The binder, a nanobody, covered a surface built mainly from strands of a Vibrio lipoprotein-related protein, with adjoining loops along its edge.

Target sequence: MKRWMSIGLGVMAIGLSGCQSNEMQAMDKGASREQSVISGKVMYRERIALPDTAVLNVKLEDVSLADAPAKVLSEVELPTLGKQVPLAFTLPYDSEQIIDNHRYGLRIKIVDGERLLFINDYHIGVINDPESTDYVEAILKSAK

Starting nanobody: EVQLVESGGGLVQAGGSLRLSCVASGITISILMLAWYRQPPGNERDWVATIYGDKTFYADSVKGRFTVSRDNAKNTLYLQMNSLEPEDTATYYCWDTLYEIWGQGTLVTVSS

Backbone model:
């Protein structure tokens, strides 16, 4: 919208509020805290209705080690309760567990009891990913 | 019909405390992922806290000062806010992920 112009008018009388300025700068990191929640929508292209008992499972995984199992940092299981795709999800995670040069992705499944119905068949990058940080629209495939 | 109604907002001095409530109807909250968001005047909504099962999650700006909890018998979500600062001034909203439903919000004003 309208840009504040950080117009340099802010020549400082700030010395008066000293310590508070430091806390305000620390609080700048608050804007990046939105990366502690990943949100998104999940769909599939098949013309198949989900049973009422279907559950959406979303995992945040550290996938940095090619030859090791992915490490799960966060997982949610969201009952669908009769809702159909697109399905919303929110995946909270502990931002203190994030390592700057690591690669993170989502594993997304729709299951009914023990039956796998849909899963992502491609890497869904988040957090440190150049195209996606904290919002994802995922398209799943039927598990044959 | 699923409905969320917030209450408990008001005017409070810096350093004070408030407890917000969010009463759910039309669904049992024990099976929901519920969250608090807030919208400061003239700004967009920011995530505050989430409760999912026995797990709780907090934005860094409120960690250690705010506590989210639920009372399943009352079908109510709570946000206990301690050590309030003027920057916490906002309208606070309850959010349900499954139904994508917001409450109408409750205003919290923290005066210096």
């Amino acid at each position: 919208m309208k840009r504040w112009m950080s117009i340099g008018l802010g020549v400082m009388a700030i010395g008066l509020s000293g310590c508070q300025s430091n806390e305000m700068q620390a609080m700048d990191k608050g804007a990046s805290r939105e990366q502690s929640v990943i949100s998104g929508k999940v769909m599939y292209r098949e013309r198949i209705a989900l049973p009422d008992t279907a559950v959406l499972n979303v995992k945040l995984e550290d996938v940095s080690l090619a030859d090791a199992p992915a490490k799960v940092l966060s997982e949610v299981e969201l009952p669908t309760l009769g809702k159909q795709v697109p399905l919303a999800f929110t995946l909270p995670y502990d931002s203190e567990q994030i390592i700057d040069n690591h690669r993170y992705g989502l594993r997304i499944k729709i299951v009914d009891g023990e039956r796998l119905l849909f899963i992502n068949d491609y890497h869904i990058g988040v957090i440190n990913d150049p195209e996606s940080t904290d919002y994802v629209e995922a398209i799943l495939k039927s598990a044959k | 019909e699923v409905q969320l109604v917030e209450s408990g907002g008001g005017l409070v001095q810096a350093g004070g405390s408030l407890r917000l409530s969010c009463v759910a109807s039309g669904i049992t909250i024990s099976i929901l992922m519920l969250a608090w968001y807030r919208q400061p005047p003239g700004n967009e909504r920011d995530w505050v806290a989430t409760i999912y099962g026995d797990k709780t999650f907090y934005a860094d700006s409120v960690k250690g000062r705010f506590t989210v909890s639920r009372d399943n018998a009352k079908n109510t979500l709570y946000l206990q806010m301690n050590s309030l600062e003027p920057e916490d001034t906002a309208t606070y909203y309850c959010w349900d992920t499954l139904y994508e439903i917001w409450g109408q919000g409750t205003l919290v004003t923290v005066s210096s």

Residues are numbered sequentially along each chain, without an antibody numbering scheme. At the start, the nanobody lay across a largely nonpolar patch of target Val76, Leu78, Phe89, Thr90 and Pro92. Its CDR3 reached target Lys41 and the loop bearing Leu81 and Lys83. All structures and outcomes here were computed rather than measured, with each predicted complex judged at its interface.

## Design 1: M33Q

M33Q ranked about the same as the starting sequence, which remained the parent. In CDR1, Met33 had packed against target Val76, Leu78, Thr90 and Pro92. Gln33 kept Leu78 and Thr90 and hydrogen-bonded to the Thr90 backbone, while a shift in pose added contacts to target Gln35 and Lys83. Polar gains may have offset lost packing.

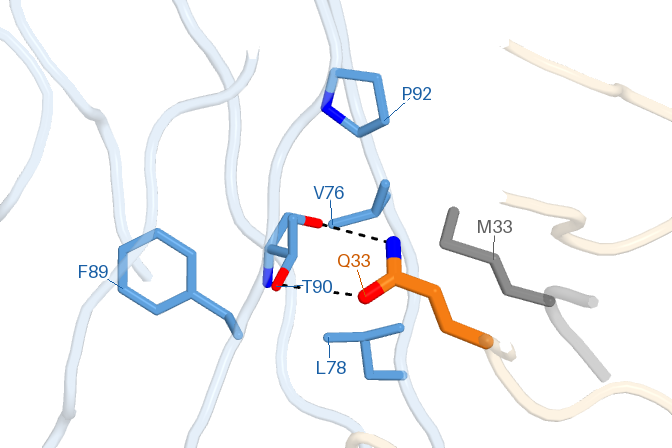
M33Q, with the old side chain in gray, the new one in orange, and target Val76, Leu78, Phe89, Thr90 and Pro92 in blue. Each close-up shows one of several predicted models, with close polar atoms joined by dashes; the text goes by what most predictions agree on, which may be fewer bonds.

## Design 2: T28D

T28D was favored by the calculation and entered the parent sequence. Neither threonine nor aspartate at this CDR1 position made steady contact with the target. The one new interaction put binder Asp60 near the like-charged target Glu34, so the contacts did not explain the gain.

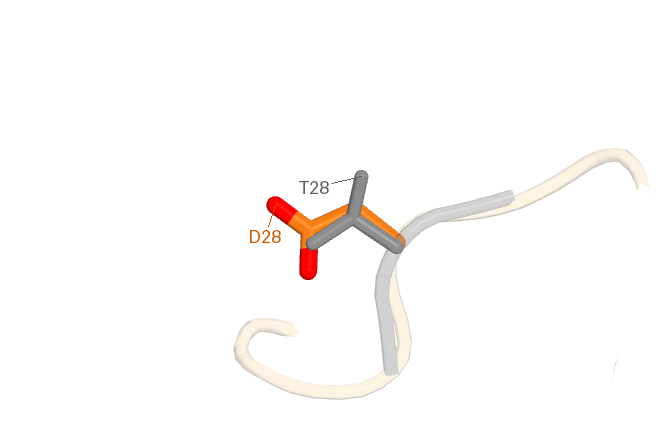
T28D, with the old binder overlaid on the new pose and no target residue near enough to draw.

## Design 3: F57L/E100P

F57L/E100P was strongly disfavored by the calculation, and no reliable complex emerged. Phe57 in CDR2 had rested on target Pro92, while Glu100 in CDR3 had formed a salt bridge with Lys41 and packed against Ala88. Proline removes that charge and constrains the backbone, but either mutation could have been responsible.

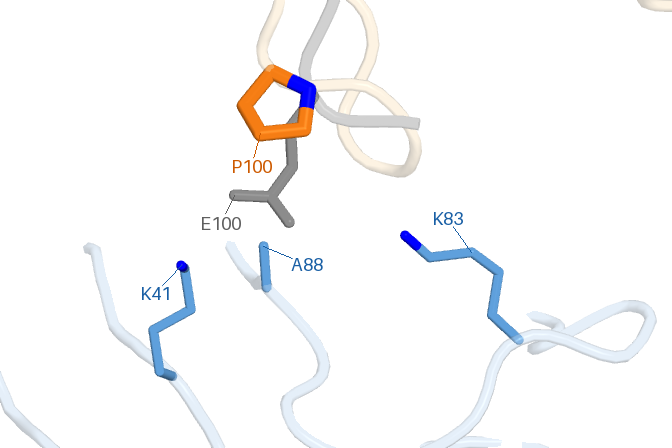
E100P, overlaid on the earlier pose, beside target Lys41, Lys83 and Ala88.

## Design 4: M33Q/Y52V

M33Q/Y52V was predicted to boost binding, and both mutations were carried forward. Gln33 again packed less widely than methionine, but now hydrogen-bonded to both the backbone and side chain of target Thr90. In CDR2, Tyr52 had packed against target Val76 and Glu77 and bonded to the Glu77 backbone; Val52 only grazed that strand. The smaller residue may have let Gln33 settle, though Y52V was never tested alone.

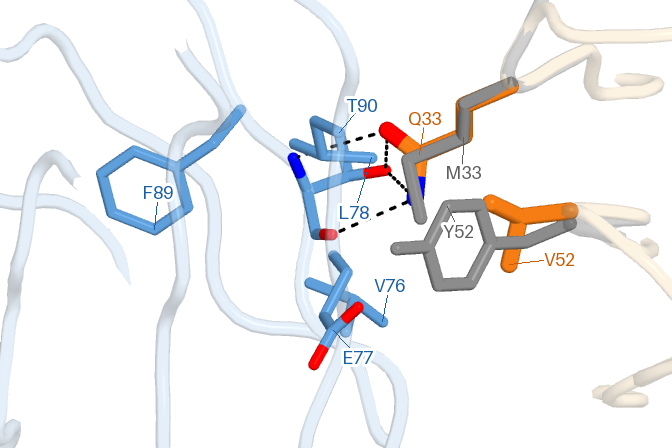
M33Q/Y52V, with the old binder overlaid on the new pose, near target Val76, Glu77, Leu78 and Thr90.

## Design 5: I31D/L98P

I31D/L98P ranked far worse than the parent sequence and could not be placed with confidence. Ile31 in CDR1 had packed against target Leu81, and Leu98 in CDR3 against Thr80, Leu81 and Lys83. Changing both probably stripped nonpolar cover from this target loop, although their separate effects were unresolved.

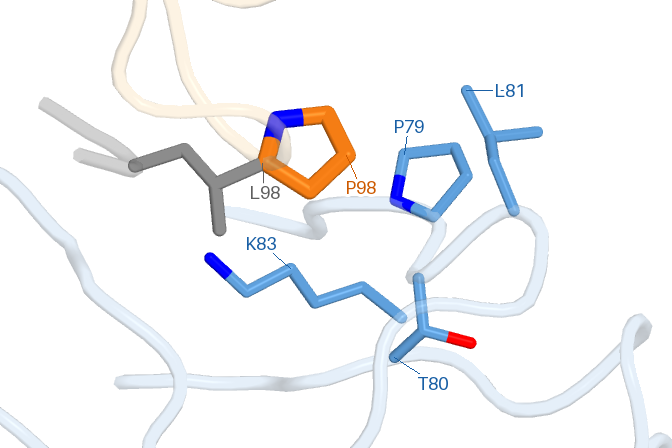
L98P beside target Pro79, Thr80, Leu81 and Lys83.

## Design 6: I31E

I31E was predicted to stabilize the complex and joined the parent sequence. Glu31 packed against target Leu81 as isoleucine had, plausibly through the methylene groups of its side chain. Elsewhere, framework Lys63 gained a salt bridge to target Asp94, and binder Tyr99 packed against target Lys83. The benefit may therefore have been indirect.

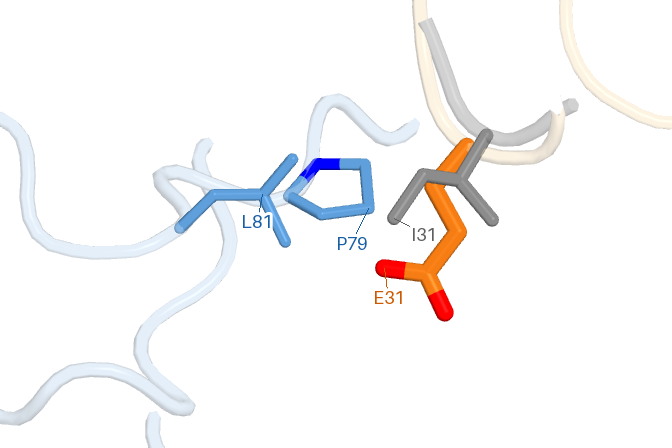
I31E beside target Pro79 and Leu81.

## Design 7: L98I

L98I was predicted to diminish binding sharply. Ile98 kept target Leu81 and picked up Pro79, but lost Thr80 and Lys83. Binder Thr97 gained a hydrogen bond to target Thr90, while binder Lys55 lost its bond to the Glu75 backbone. Isoleucine branches closer to the main chain than leucine, so shape seemed to matter beyond hydrophobicity.

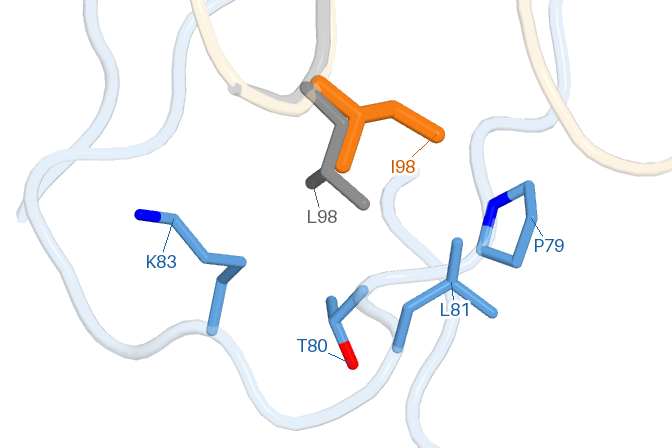
L98I beside target Pro79, Thr80, Leu81 and Lys83.

## Design 8: E100Y

The calculation heavily disfavored E100Y, returning no trustworthy pose. Tyrosine is bulky and neutral, so it could not reproduce the salt bridge from Glu100 to target Lys41, and it may have crowded Ala88. This single mutation suggested that losing Glu100 could have sufficed to undermine design 3.

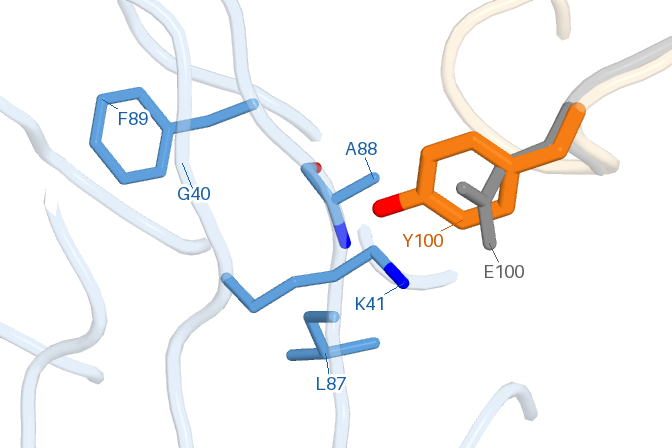
E100Y, overlaid on the earlier pose, near target Lys41, Leu87, Ala88 and Phe89.

## Design 9: L32F/L98G

L32F/L98G ranked much worse, with no convincing binding mode. Leu32 in CDR1 had only brushed target Leu81, whereas Leu98 had covered Thr80, Leu81 and Lys83. Glycine leaves no side chain for that packing, a likely cost, though the larger Phe32 could also have contributed.

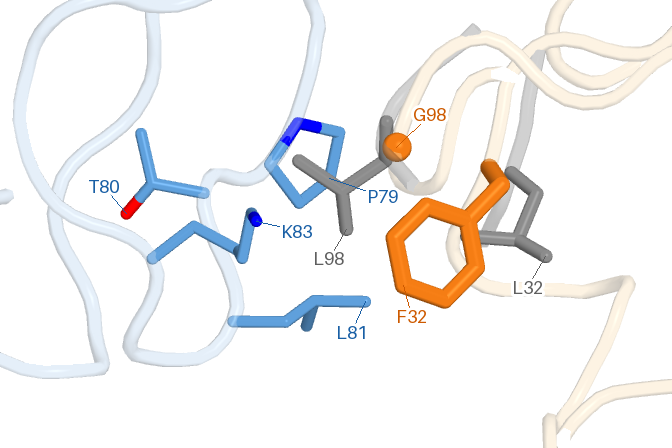
L32F/L98G, overlaid on the earlier pose, near target Pro79, Thr80, Leu81 and Lys83.

## Design 10: T50S

T50S was predicted to destabilize the complex substantially. Ser50 in CDR2 still touched target Pro92, but the pose shifted. Binder Gln33 lost its packing on target Thr90, and binder Lys55 lost its hydrogen bond to the Glu75 backbone. The methyl group of threonine may have helped seat the nanobody against the proline ring.

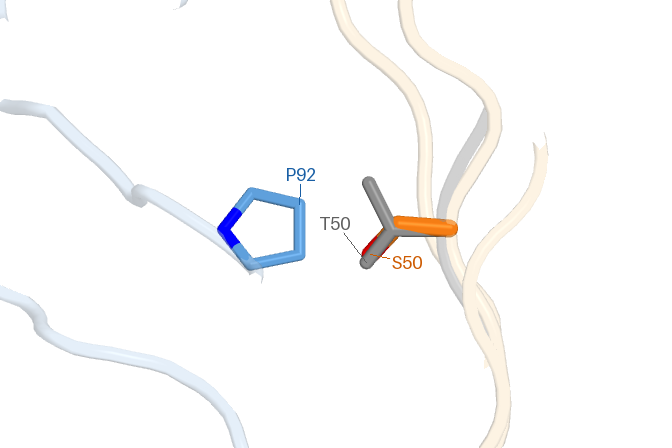
T50S beside target Pro92, with the old binder overlaid on the new pose.

## Design 11: Y99L

With Y99L, predicted binding was greatly diminished and the pose became uncertain. Tyr99 in CDR3 had lain against target Lys83. An aromatic ring offers a broad face for the long lysine side chain, which leucine presumably could not match.

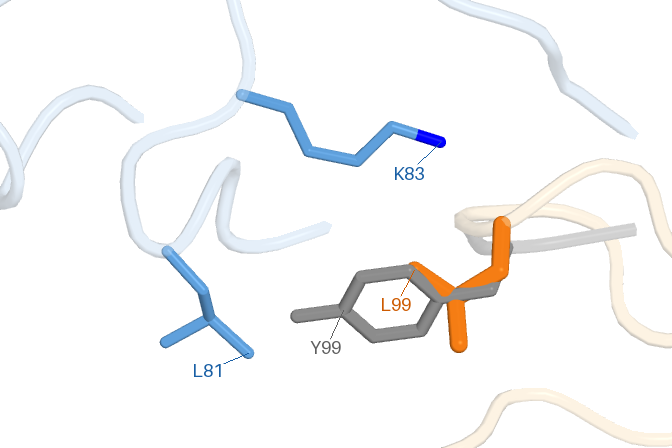
Y99L beside target Leu81 and Lys83.

## Design 12: Q33G

Q33G was strongly disfavored by the calculation and yielded no dependable complex. Glycine removed the side chain that had packed against target Leu78 and Thr90 and made both hydrogen bonds to Thr90, probably leaving a gap within the interface.

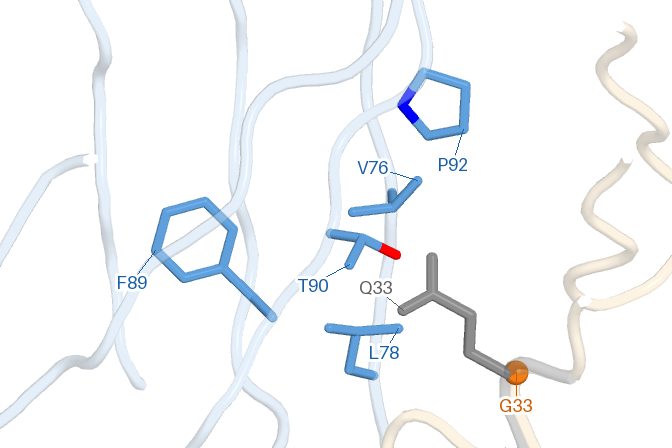
Q33G, overlaid on the earlier pose, near target Val76, Leu78, Thr90 and Pro92.

## Design 13: E31L/Q33E

E31L/Q33E ranked better and became the parent sequence. The pose shifted, yet Leu31 still packed against target Leu81, and Glu33 retained the packing on Leu78 and Thr90 and both hydrogen bonds. Leucine may suit its nonpolar neighbor, and a carboxylate is a strong hydrogen-bond acceptor, but the unchanged contacts did not show which mutation helped.

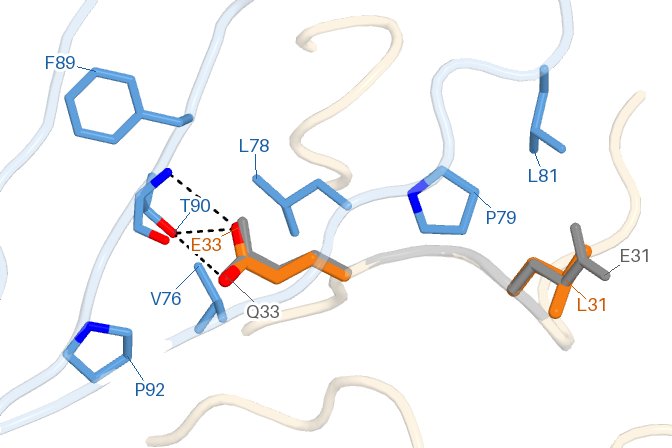
E31L/Q33E near target Leu78, Leu81, Phe89 and Thr90.

## Design 14: T50N

T50N was predicted to destabilize the complex severely, leaving no credible pose. Asparagine replaced the compact, branched Thr50 with a longer polar group at the site facing target Pro92. Like serine, it lacks a methyl group, which supported a need for threonine's particular shape.

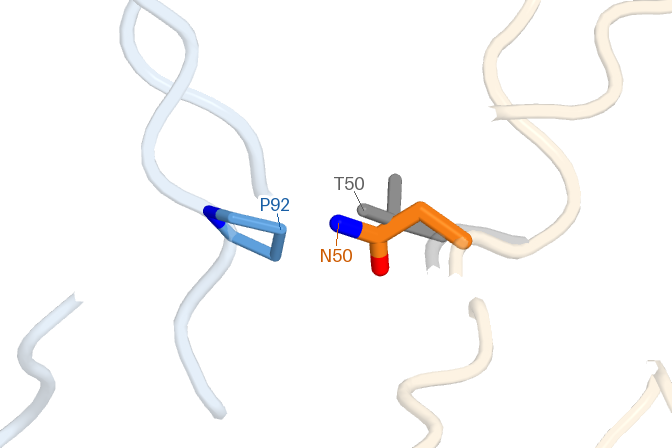
T50N, overlaid on the earlier pose, beside target Pro92.

## Design 15: E33T

E33T ranked far below the parent sequence, and the nanobody could not be reliably positioned. Threonine can form hydrogen bonds, but was probably too short to reach target Leu78 and Thr90 as Glu33 had. Methionine, glutamine and glutamate had all been accommodated here, pointing to length as the shared requirement.

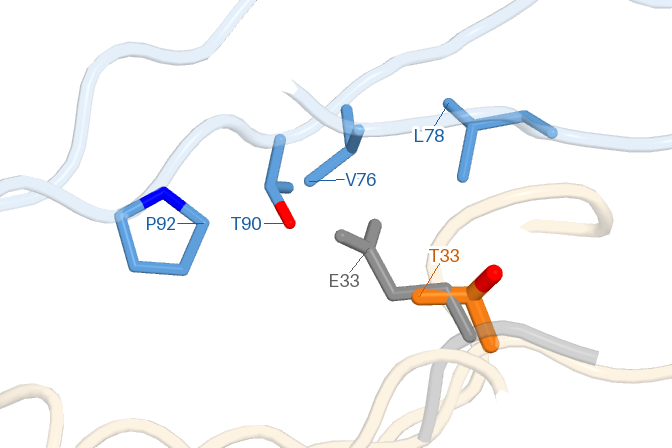
E33T, overlaid on the earlier pose, near target Val76, Leu78, Thr90 and Pro92.

## What the predictions favored

Design 13 was the best overall. It carried T28D/I31L/M33E/Y52V relative to the start, ranked far better than that sequence, and had a confidently predicted interface.

Final nanobody: EVQLVESGGGLVQAGGSLRLSCVASGIDISLLELAWYRQPPGNERDWVATIVGDKTFYADSVKGRFTVSRDNAKNTLYLQMNSLEPEDTATYYCWDTLYEIWGQGTLVTVSS

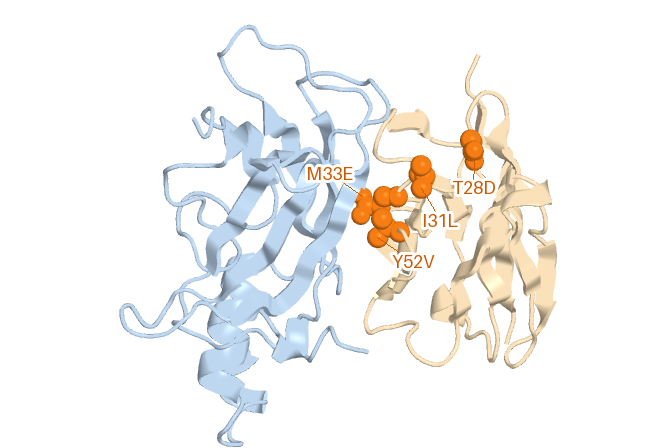
The final complex, with the target in pale blue, the binder in pale orange, and side chains that differ from the start as orange spheres.

The predictions favored a long side chain at binder position 33 that packed against target Leu78 and Thr90, ideally hydrogen-bonding to Thr90 as well. Target Pro92 was covered by binder Thr50, with Trp47 and Phe57 alongside. In CDR3, the preferred residues were Leu98 against the target loop from Thr80 to Lys83, aromatic Tyr99 against Lys83, and acidic Glu100 opposite Lys41.

Binder position 31 was more permissive, with isoleucine, glutamate and leucine all packing against target Leu81, and position 52 did not need its tyrosine. The changes to avoid, by these calculations, were shortening residue 33, removing the ring at 99 or the charge at 100, and making even conservative swaps at Thr50 or Leu98.